# A nanobody against a DUF3658 domain

How does a binder hold a surface that is part polar and part greasy? The target, a DUF3658 domain-containing protein from Geobacteraceae, offers a helix bearing charged and polar side chains, a serine-containing loop, and a patch of leucine, valine and phenylalanine. A binder has to cover the nonpolar carbon while replacing the hydrogen bonds that polar groups give up with water.

Target sequence: MTKKEEFQSDQPMTPEQRRMVDQLSERDIKEMDQALLSNASSEWCQVARIVTTTMIELDNGRGLPNVYFAERIEHLVREGVLESKEDLTRTRVSEVRFKTK

Starting design, a 117-residue nanobody (VHH): QVQLVESGGGLVQPGGSLRLSCAASRSFTDNIYNGWYRQAPGKERESVASHFPGGYTIYADSVKGRFTISRDNAKNTVYLQMNSLKPEDTAVYYCTTRDLRTKETSWGQGTQVTVSS

A model of the two together, with the target as the first chain:
Amino acid sequence: MTKKEEFQSDQPMTPEQRRMVDQLSERDIKEMDQALLSNASSEWCQVARIVTTTMIELDNGRGLPNVYFAERIEHLVREGVLESKEDLTRTRVSEVRFKTK
Amino acid sequence: QVQLVESGGGLVQPGGSLRLSCAASRSFTDNIYNGWYRQAPGKERESVASHFPGGYTIYADSVKGRFTISRDNAKNTVYLQMNSLKPEDTAVYYCTTRDLRTKETSWGQGTQVTVSS
Repeated sequence: MTKKEEFQSDQPMTPEQRRMVDQLSERDIKEMDQALLSNASSEWCQVARIVTTTMIELDNGRGLPNVYFAERIEHLVREGVLESKEDLTRTRVSEVRFKTK
Repeated sequence: QVQLVESGGGLVQPGGSLRLSCAASRSFTDNIYNGWYRQAPGKERESVASHFPGGYTIYADSVKGRFTISRDNAKNTVYLQMNSLKPEDTAVYYCTTRDLRTKETSWGQGTQVTVSS
């Protein structure tokens, strides 16, 4: 029983969290993506670790949910900025690294 | 520690262009983030342009379409091409590197850019 349970991406967003996500500007999203990418590397990194570290470093008082940060990482994989070990269509992204070609 | 030396700042009229250079003392590996930040008097330092491994870039909204970050690995140099400059771009510009695996971060000394008639 060694599952990584500290990442909270499986819980649905509360109504307050949904309101916060709906209000994010393009600038907010760019800042978030920059912070997420700053915590990735060319070596395989756990998404949960990237998300947790990014949330600590941002510390902007918004209380944005872990699941949204994970969704941004999945977006960056779909855009070809990051690559994942796992097929996005079959399972949750668990590890990522920079796609360097 | 990587040493970073900025150059190319100066005084320019609105609508003009400048190219900033940041020469690094060490080769850029595939884990190196490069960035340009700026700080105007009385304001917090802000990110202007970022270059991530694989060539992915992010720009502040205020400079998008006008500024371009690029990296020349053979010369160990990062550039910021600044076009259509506005008085609001007046600031000290800093280059930075960060090894994204180790978190080691280095900053240049800064170069002044002044956009004024």

Every structure and binding verdict here comes from computation, with no experiment behind it. Residues are numbered sequentially along each chain, without an antibody numbering scheme. Each design adds one mutation to the incumbent, the best design so far, and is compared with it.

## The CDR loops at the site

What does Y59Q do, putting an amide in place of a ring in CDR2?

Result: The design is predicted to bind more weakly and is set aside. The binder's Tyr59 only grazes the target's Lys30, yet with glutamine the complex cannot be modelled reliably. So faint a contact hardly explains the loss; the ring may support the nanobody's own structure.

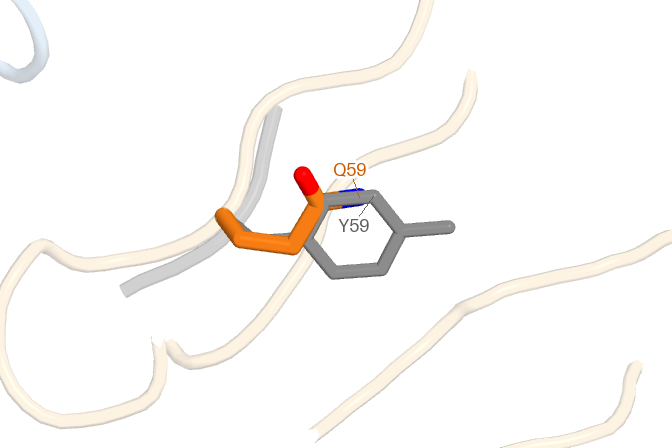
Y59Q, with no target residue near enough to draw; in close-ups the old side chain is gray, the new one orange and target residues blue. Throughout, dashed lines are the polar contacts of just the one model drawn; the text counts only contacts that most of the models share.

How does CDR3 take a larger side chain, L100Y?

Result: The predicted effect is strongly negative. The binder's Leu100 nestles against the target's Ser38, Ser41 and Phe98, while tyrosine yields no trustworthy arrangement. A long, rigid ring plausibly fits poorly where a compact, branched side chain sits. Leucine stays.

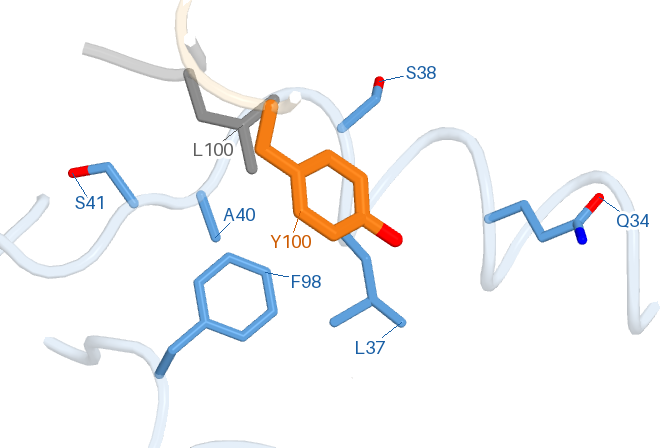
L100Y beside the target's Leu37, Ser38, Ser41 and Phe98.

What about N31D, which adds a negative charge to CDR1 with little change of shape?

Result: This design is predicted to bind much more tightly and becomes the incumbent. Like asparagine, the binder's Asp31 rests against the target's Ser42 and hydrogen-bonds to both its backbone and its side chain. Elsewhere, the binder's Ile58 gains contact with the target's Lys30. Since the local partners are unchanged, the gain may come from bond quality: a carboxylate is a stronger acceptor than an amide.

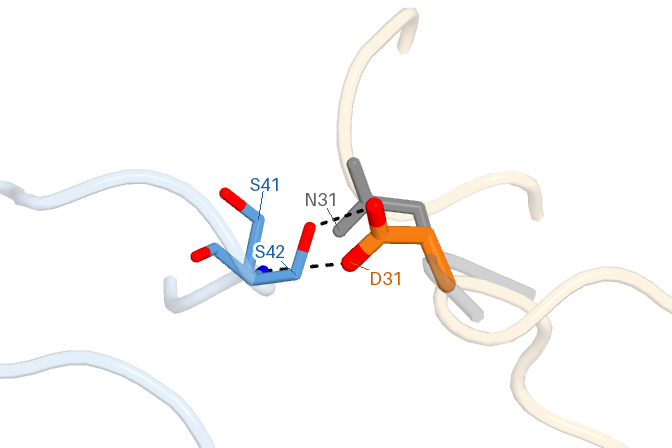
N31D beside the target's Ser41 and Ser42.

## CDR2 and the nonpolar patch

Can F52S, a move from large and aromatic to small and polar, serve in CDR2?

Result: It is computed to be highly unfavorable and is dropped. The binder's Phe52 lies across the target's Gln34, Leu37 and Phe98, joining the helix to the strand. With serine, no dependable complex emerges, probably because it leaves that nonpolar surface uncovered.

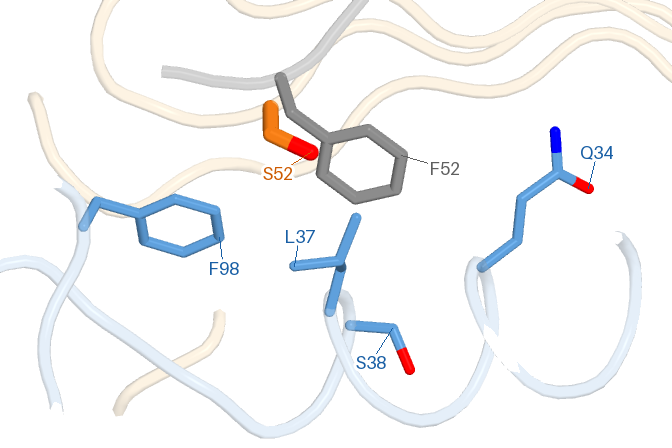
F52S with the target's Gln34, Leu37, Ser38 and Phe98.

Is a flexible hydrophobic chain a match for a ring, as in Y56M?

Result: Much weaker binding is predicted, so tyrosine remains. The binder's Tyr56 leans on the target's Leu37 and Val81; the methionine design has no well-defined placement. Hydrophobicity alone seems insufficient, and a broad, rigid face may be what suits these aliphatic partners.

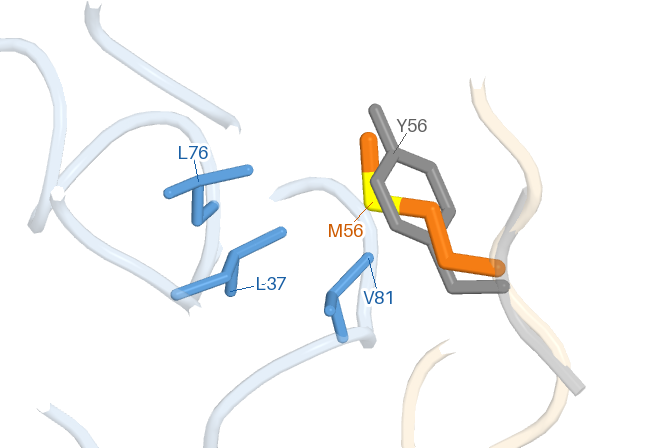
Y56M with the target's Leu37, Leu76 and Val81.

What happens when P53L replaces the proline in this loop?

Result: The predicted effect is large and negative, and proline is kept. The binder's Pro53 touches the target's Phe98, whereas the leucine design finds no convincing position. Leucine is amply nonpolar, but it lacks proline's restraint on the backbone, which may hold the CDR2 turn in shape.

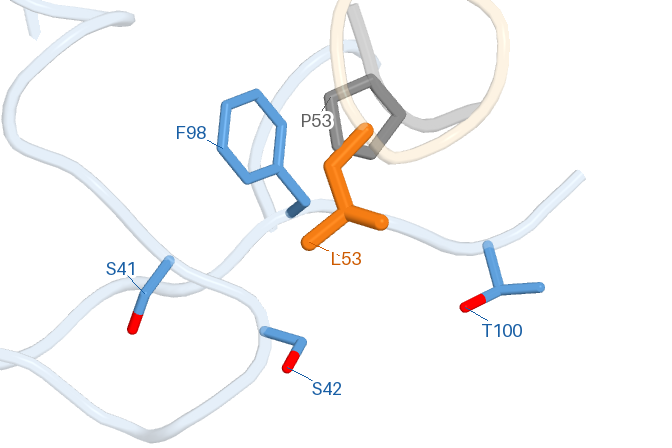
P53L near the target's Ser41, Ser42, Phe98 and Thr100.

How does a short, branched side chain fare, with Y56V?

Result: The design is predicted to bind far more weakly and is discarded. The modelled complex becomes uncertain, and valine is probably too short to reproduce tyrosine's contact with the target's Leu37 and Val81. As with methionine, a nonpolar replacement does not stand in for the ring.

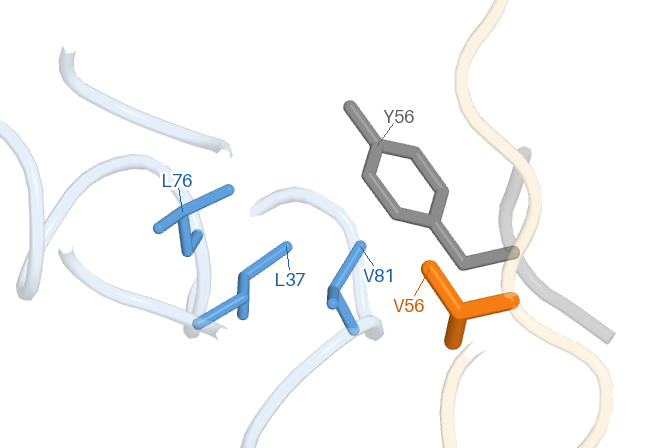
Y56V with the target's Leu37, Leu76 and Val81.

## CDR1 and CDR3 along the helix and its loop

What follows if Y33A trims a CDR1 ring to a methyl group?

Result: The mutation is computed to be favorable, and the incumbent now carries Asp31 and Ala33. The binder's Tyr33 only brushes the target's Gln34, and alanine makes no lasting contact. The changes appear in CDR3, where Arg98 now lies against the target's Ser38 and hydrogen-bonds to its backbone. The binder's Lys103 gives up its bond to that backbone, and its Arg101 no longer rests on the target's Glu43. Removing the ring may give CDR3 room to settle differently.

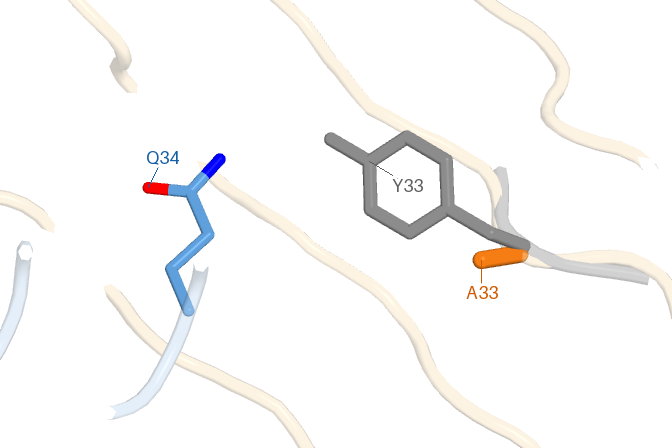
Y33A beside the target's Gln34.

Does a positive charge suit CDR3, introduced by L100R?

Result: Binding is predicted to be much weaker, and the incumbent stands. Leucine's fit against the target's Ser38, Ser41 and Phe98 gives way to an unresolved complex. Arginine is longer and costly to strip of water, so both size and charge may count against it.

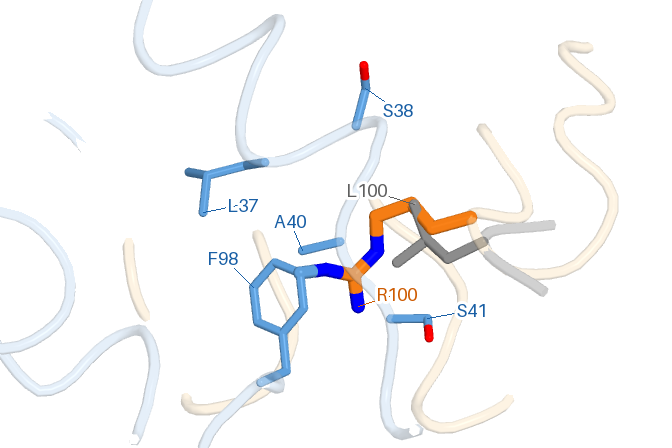
L100R with the target's Leu37, Ser38, Ser41 and Phe98.

And if A33G removes the methyl group as well?

Result: The predicted effect is negative, so Ala33 is retained. Neither alanine nor glycine keeps a consistent hold on the target, and contacts offer no explanation. Glycine may loosen the backbone or leave a small cavity, making alanine the better compromise between bulk and flexibility.

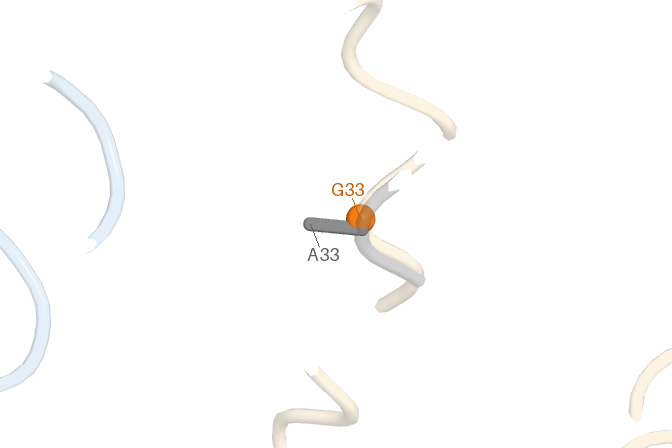
A33G, with no target residue within drawing range.

What does R98P do near the start of CDR3?

Result: It is computed to be very unfavorable and goes no further. In this incumbent, the binder's Arg98 contacts the target's Ser38 and hydrogen-bonds to its backbone and to Asn39. Proline gives no credible docking. It cannot donate those bonds, and its ring may also distort the loop.

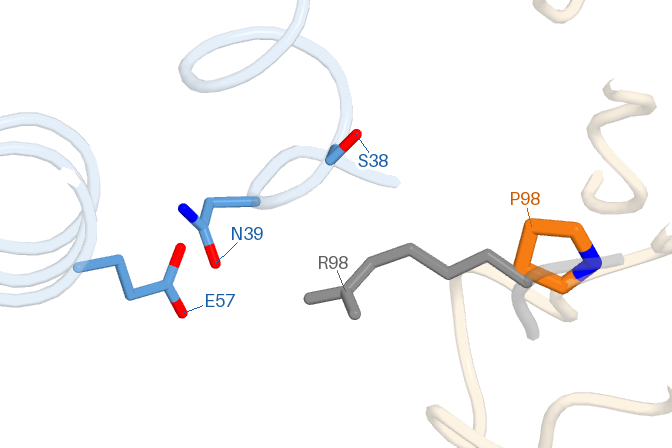
R98P with the target's Ser38, Asn39 and Glu57.

How about I32T, which keeps a branched side chain in CDR1 but makes it smaller and more polar?

Result: Tighter binding is predicted, and Thr32 joins Asp31 and Ala33 in the incumbent. Neither isoleucine nor threonine engages the target persistently, but the binder's nearby Asp30 now meets the target's Thr100. The benefit looks indirect, perhaps a small shift in how CDR1 lies.

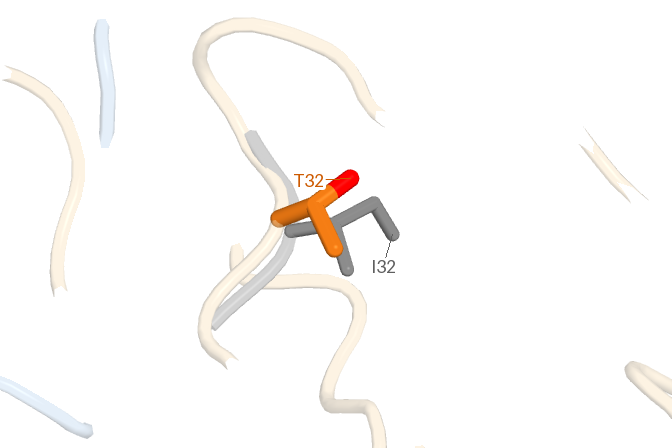
I32T, with no target residue close enough to show.

## The CDR2 and CDR3 face

Does a single hydroxyl matter, when Y59F takes it from CDR2?

Result: The predicted effect is about neutral, and the incumbent keeps its tyrosine. In this background, the binder's residue 59 hydrogen-bonds to the target's Lys30 through its own backbone, with either side chain. Taken with Y59Q, this suggests that the ring matters and the hydroxyl is dispensable.

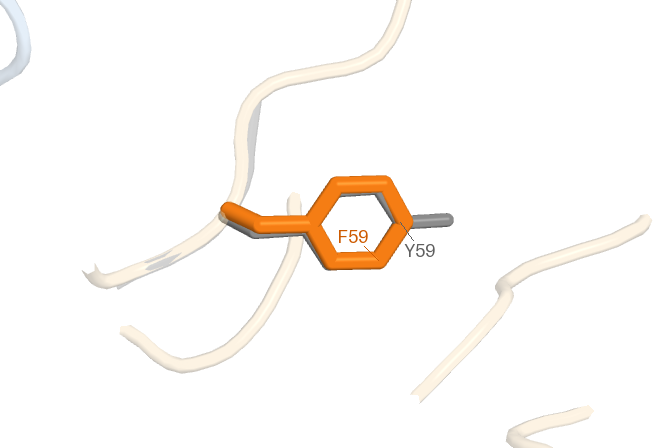
Y59F, with no target residue near enough to appear.

What does R98A do, shortening a long, charged CDR3 side chain?

Result: The design is predicted to bind more weakly and is not adopted. Arginine's contact and hydrogen bond with the target's Ser38 disappear, and the nanobody docks differently, with Ala98 against the target's Thr52 and Ile56. Since alanine and proline both fall behind, arginine's side chain probably helps fix the binder's orientation.

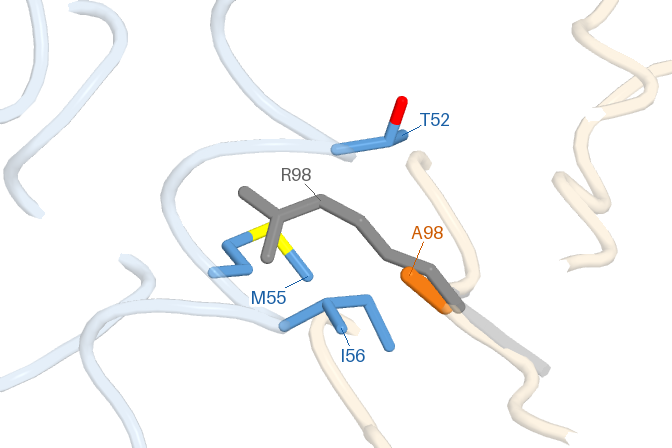
R98A with the target's Thr52, Met55 and Ile56, the old binder superimposed on the new pose.

How does P53L behave now that the incumbent also carries Ala33 and Thr32?

Result: It is computed to be unfavorable, though less severely than before, and Pro53 stays. Leucine does reach the target's Phe98. The binder's Ser50 gains contact with the target's Gln34, and its Arg98 adds a hydrogen bond to Asn39 and a salt bridge to Glu57. However, the binder's Asp30 loses the target's Thr100, and its Tyr56 loses Leu76. The interface appears to shift without proline, and the new polar bonds do not make up for it.

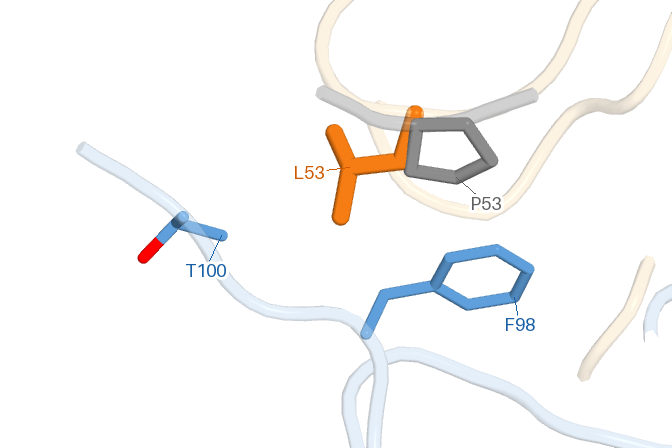
P53L with the target's Phe98 and Thr100.

Can threonine take the place of a CDR2 phenylalanine, in F52T?

Result: The predicted effect is sharply negative, and phenylalanine remains. No reliable complex forms to replace the ring's contacts with the target's Gln34, Leu37 and Phe98. Threonine has a methyl group more than serine, but both are probably too small and polar to span this surface.

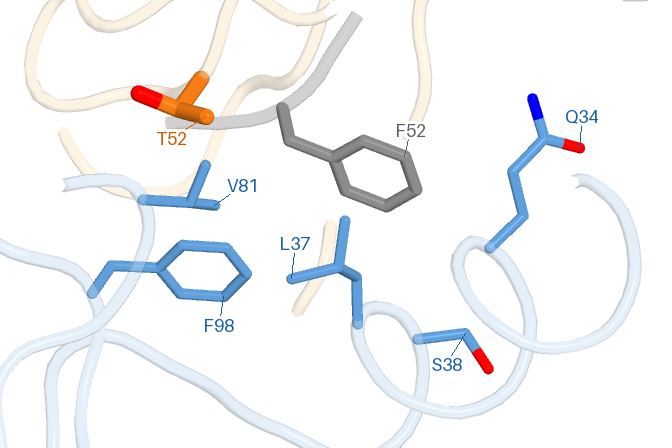
F52T with the target's Gln34, Leu37, Val81 and Phe98.

What about a different kind of ring in CDR2, with Y56P?

Result: Far weaker binding is predicted, and the design is set aside. The binder's Tyr56 here covers the target's Leu37, Leu76 and Val81, while proline leaves the docking in doubt. Its small ring lacks tyrosine's reach and may bend the backbone. Methionine, valine and proline together point to a need for a broad aromatic face.

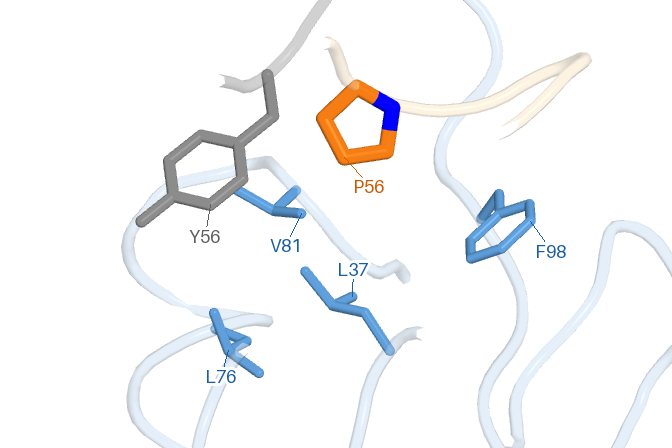
Y56P with the target's Leu37, Leu76, Val81 and Phe98.

How does lysine's slender chain do in CDR3, with L100K?

Result: The mutation is computed to be strongly unfavorable, so Leu100 is kept. Leucine sits against the target's Ser38, Ser41 and Phe98, and lysine produces no settled complex. Tyrosine, arginine and lysine are all longer than leucine and end in polar groups, which suggests a snug spot suited to compact, nonpolar carbon.

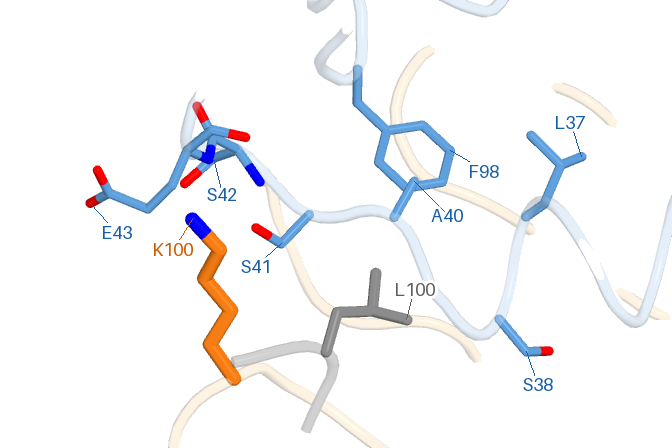
L100K superimposed on the earlier design's pose, with the target's Leu37, Ser38, Ser41, Glu43 and Phe98.

## The whole interface

The best design overall carries N31D, I32T and Y33A, all in CDR1. It is predicted to bind much more tightly than the starting design, and its interface is modelled with confidence.

Final design: QVQLVESGGGLVQPGGSLRLSCAASRSFTDDTANGWYRQAPGKERESVASHFPGGYTIYADSVKGRFTISRDNAKNTVYLQMNSLKPEDTAVYYCTTRDLRTKETSWGQGTQVTVSS

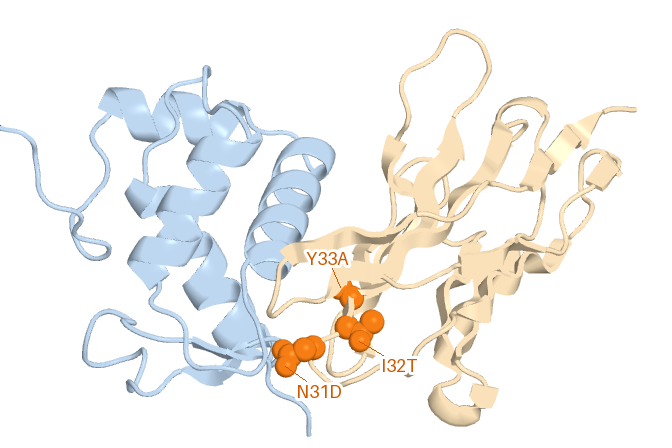
The whole final complex, with the target pale blue, the binder pale orange and the side chains that differ from the start as orange spheres.

So what does this target want? The predictions favor a nonpolar core over the target's Leu37, Leu76, Val81 and Phe98. On the binder, that means aromatic rings at 52 and 56, proline at 53 and a compact leucine at 100.

Around the core, they favor aspartate at binder position 31 to accept hydrogen bonds from the target's Ser42, and arginine at 98 to reach the backbone of the target's Ser38. The binder's Tyr37, Ser47 and Ser50 hydrogen-bond to the target's Gln34, and its Asp61 pairs with the target's Lys30, although these positions go untested. Binder positions whose side chains make little or no contact matter too, with threonine preferred at 32, alanine at 33 and either tyrosine or phenylalanine at 59.

The predictions argue against giving up the rings at 52, 56 or 59, swapping Pro53 for leucine, shortening Arg98, placing long polar or charged side chains at 100, and putting either tyrosine or glycine at 33.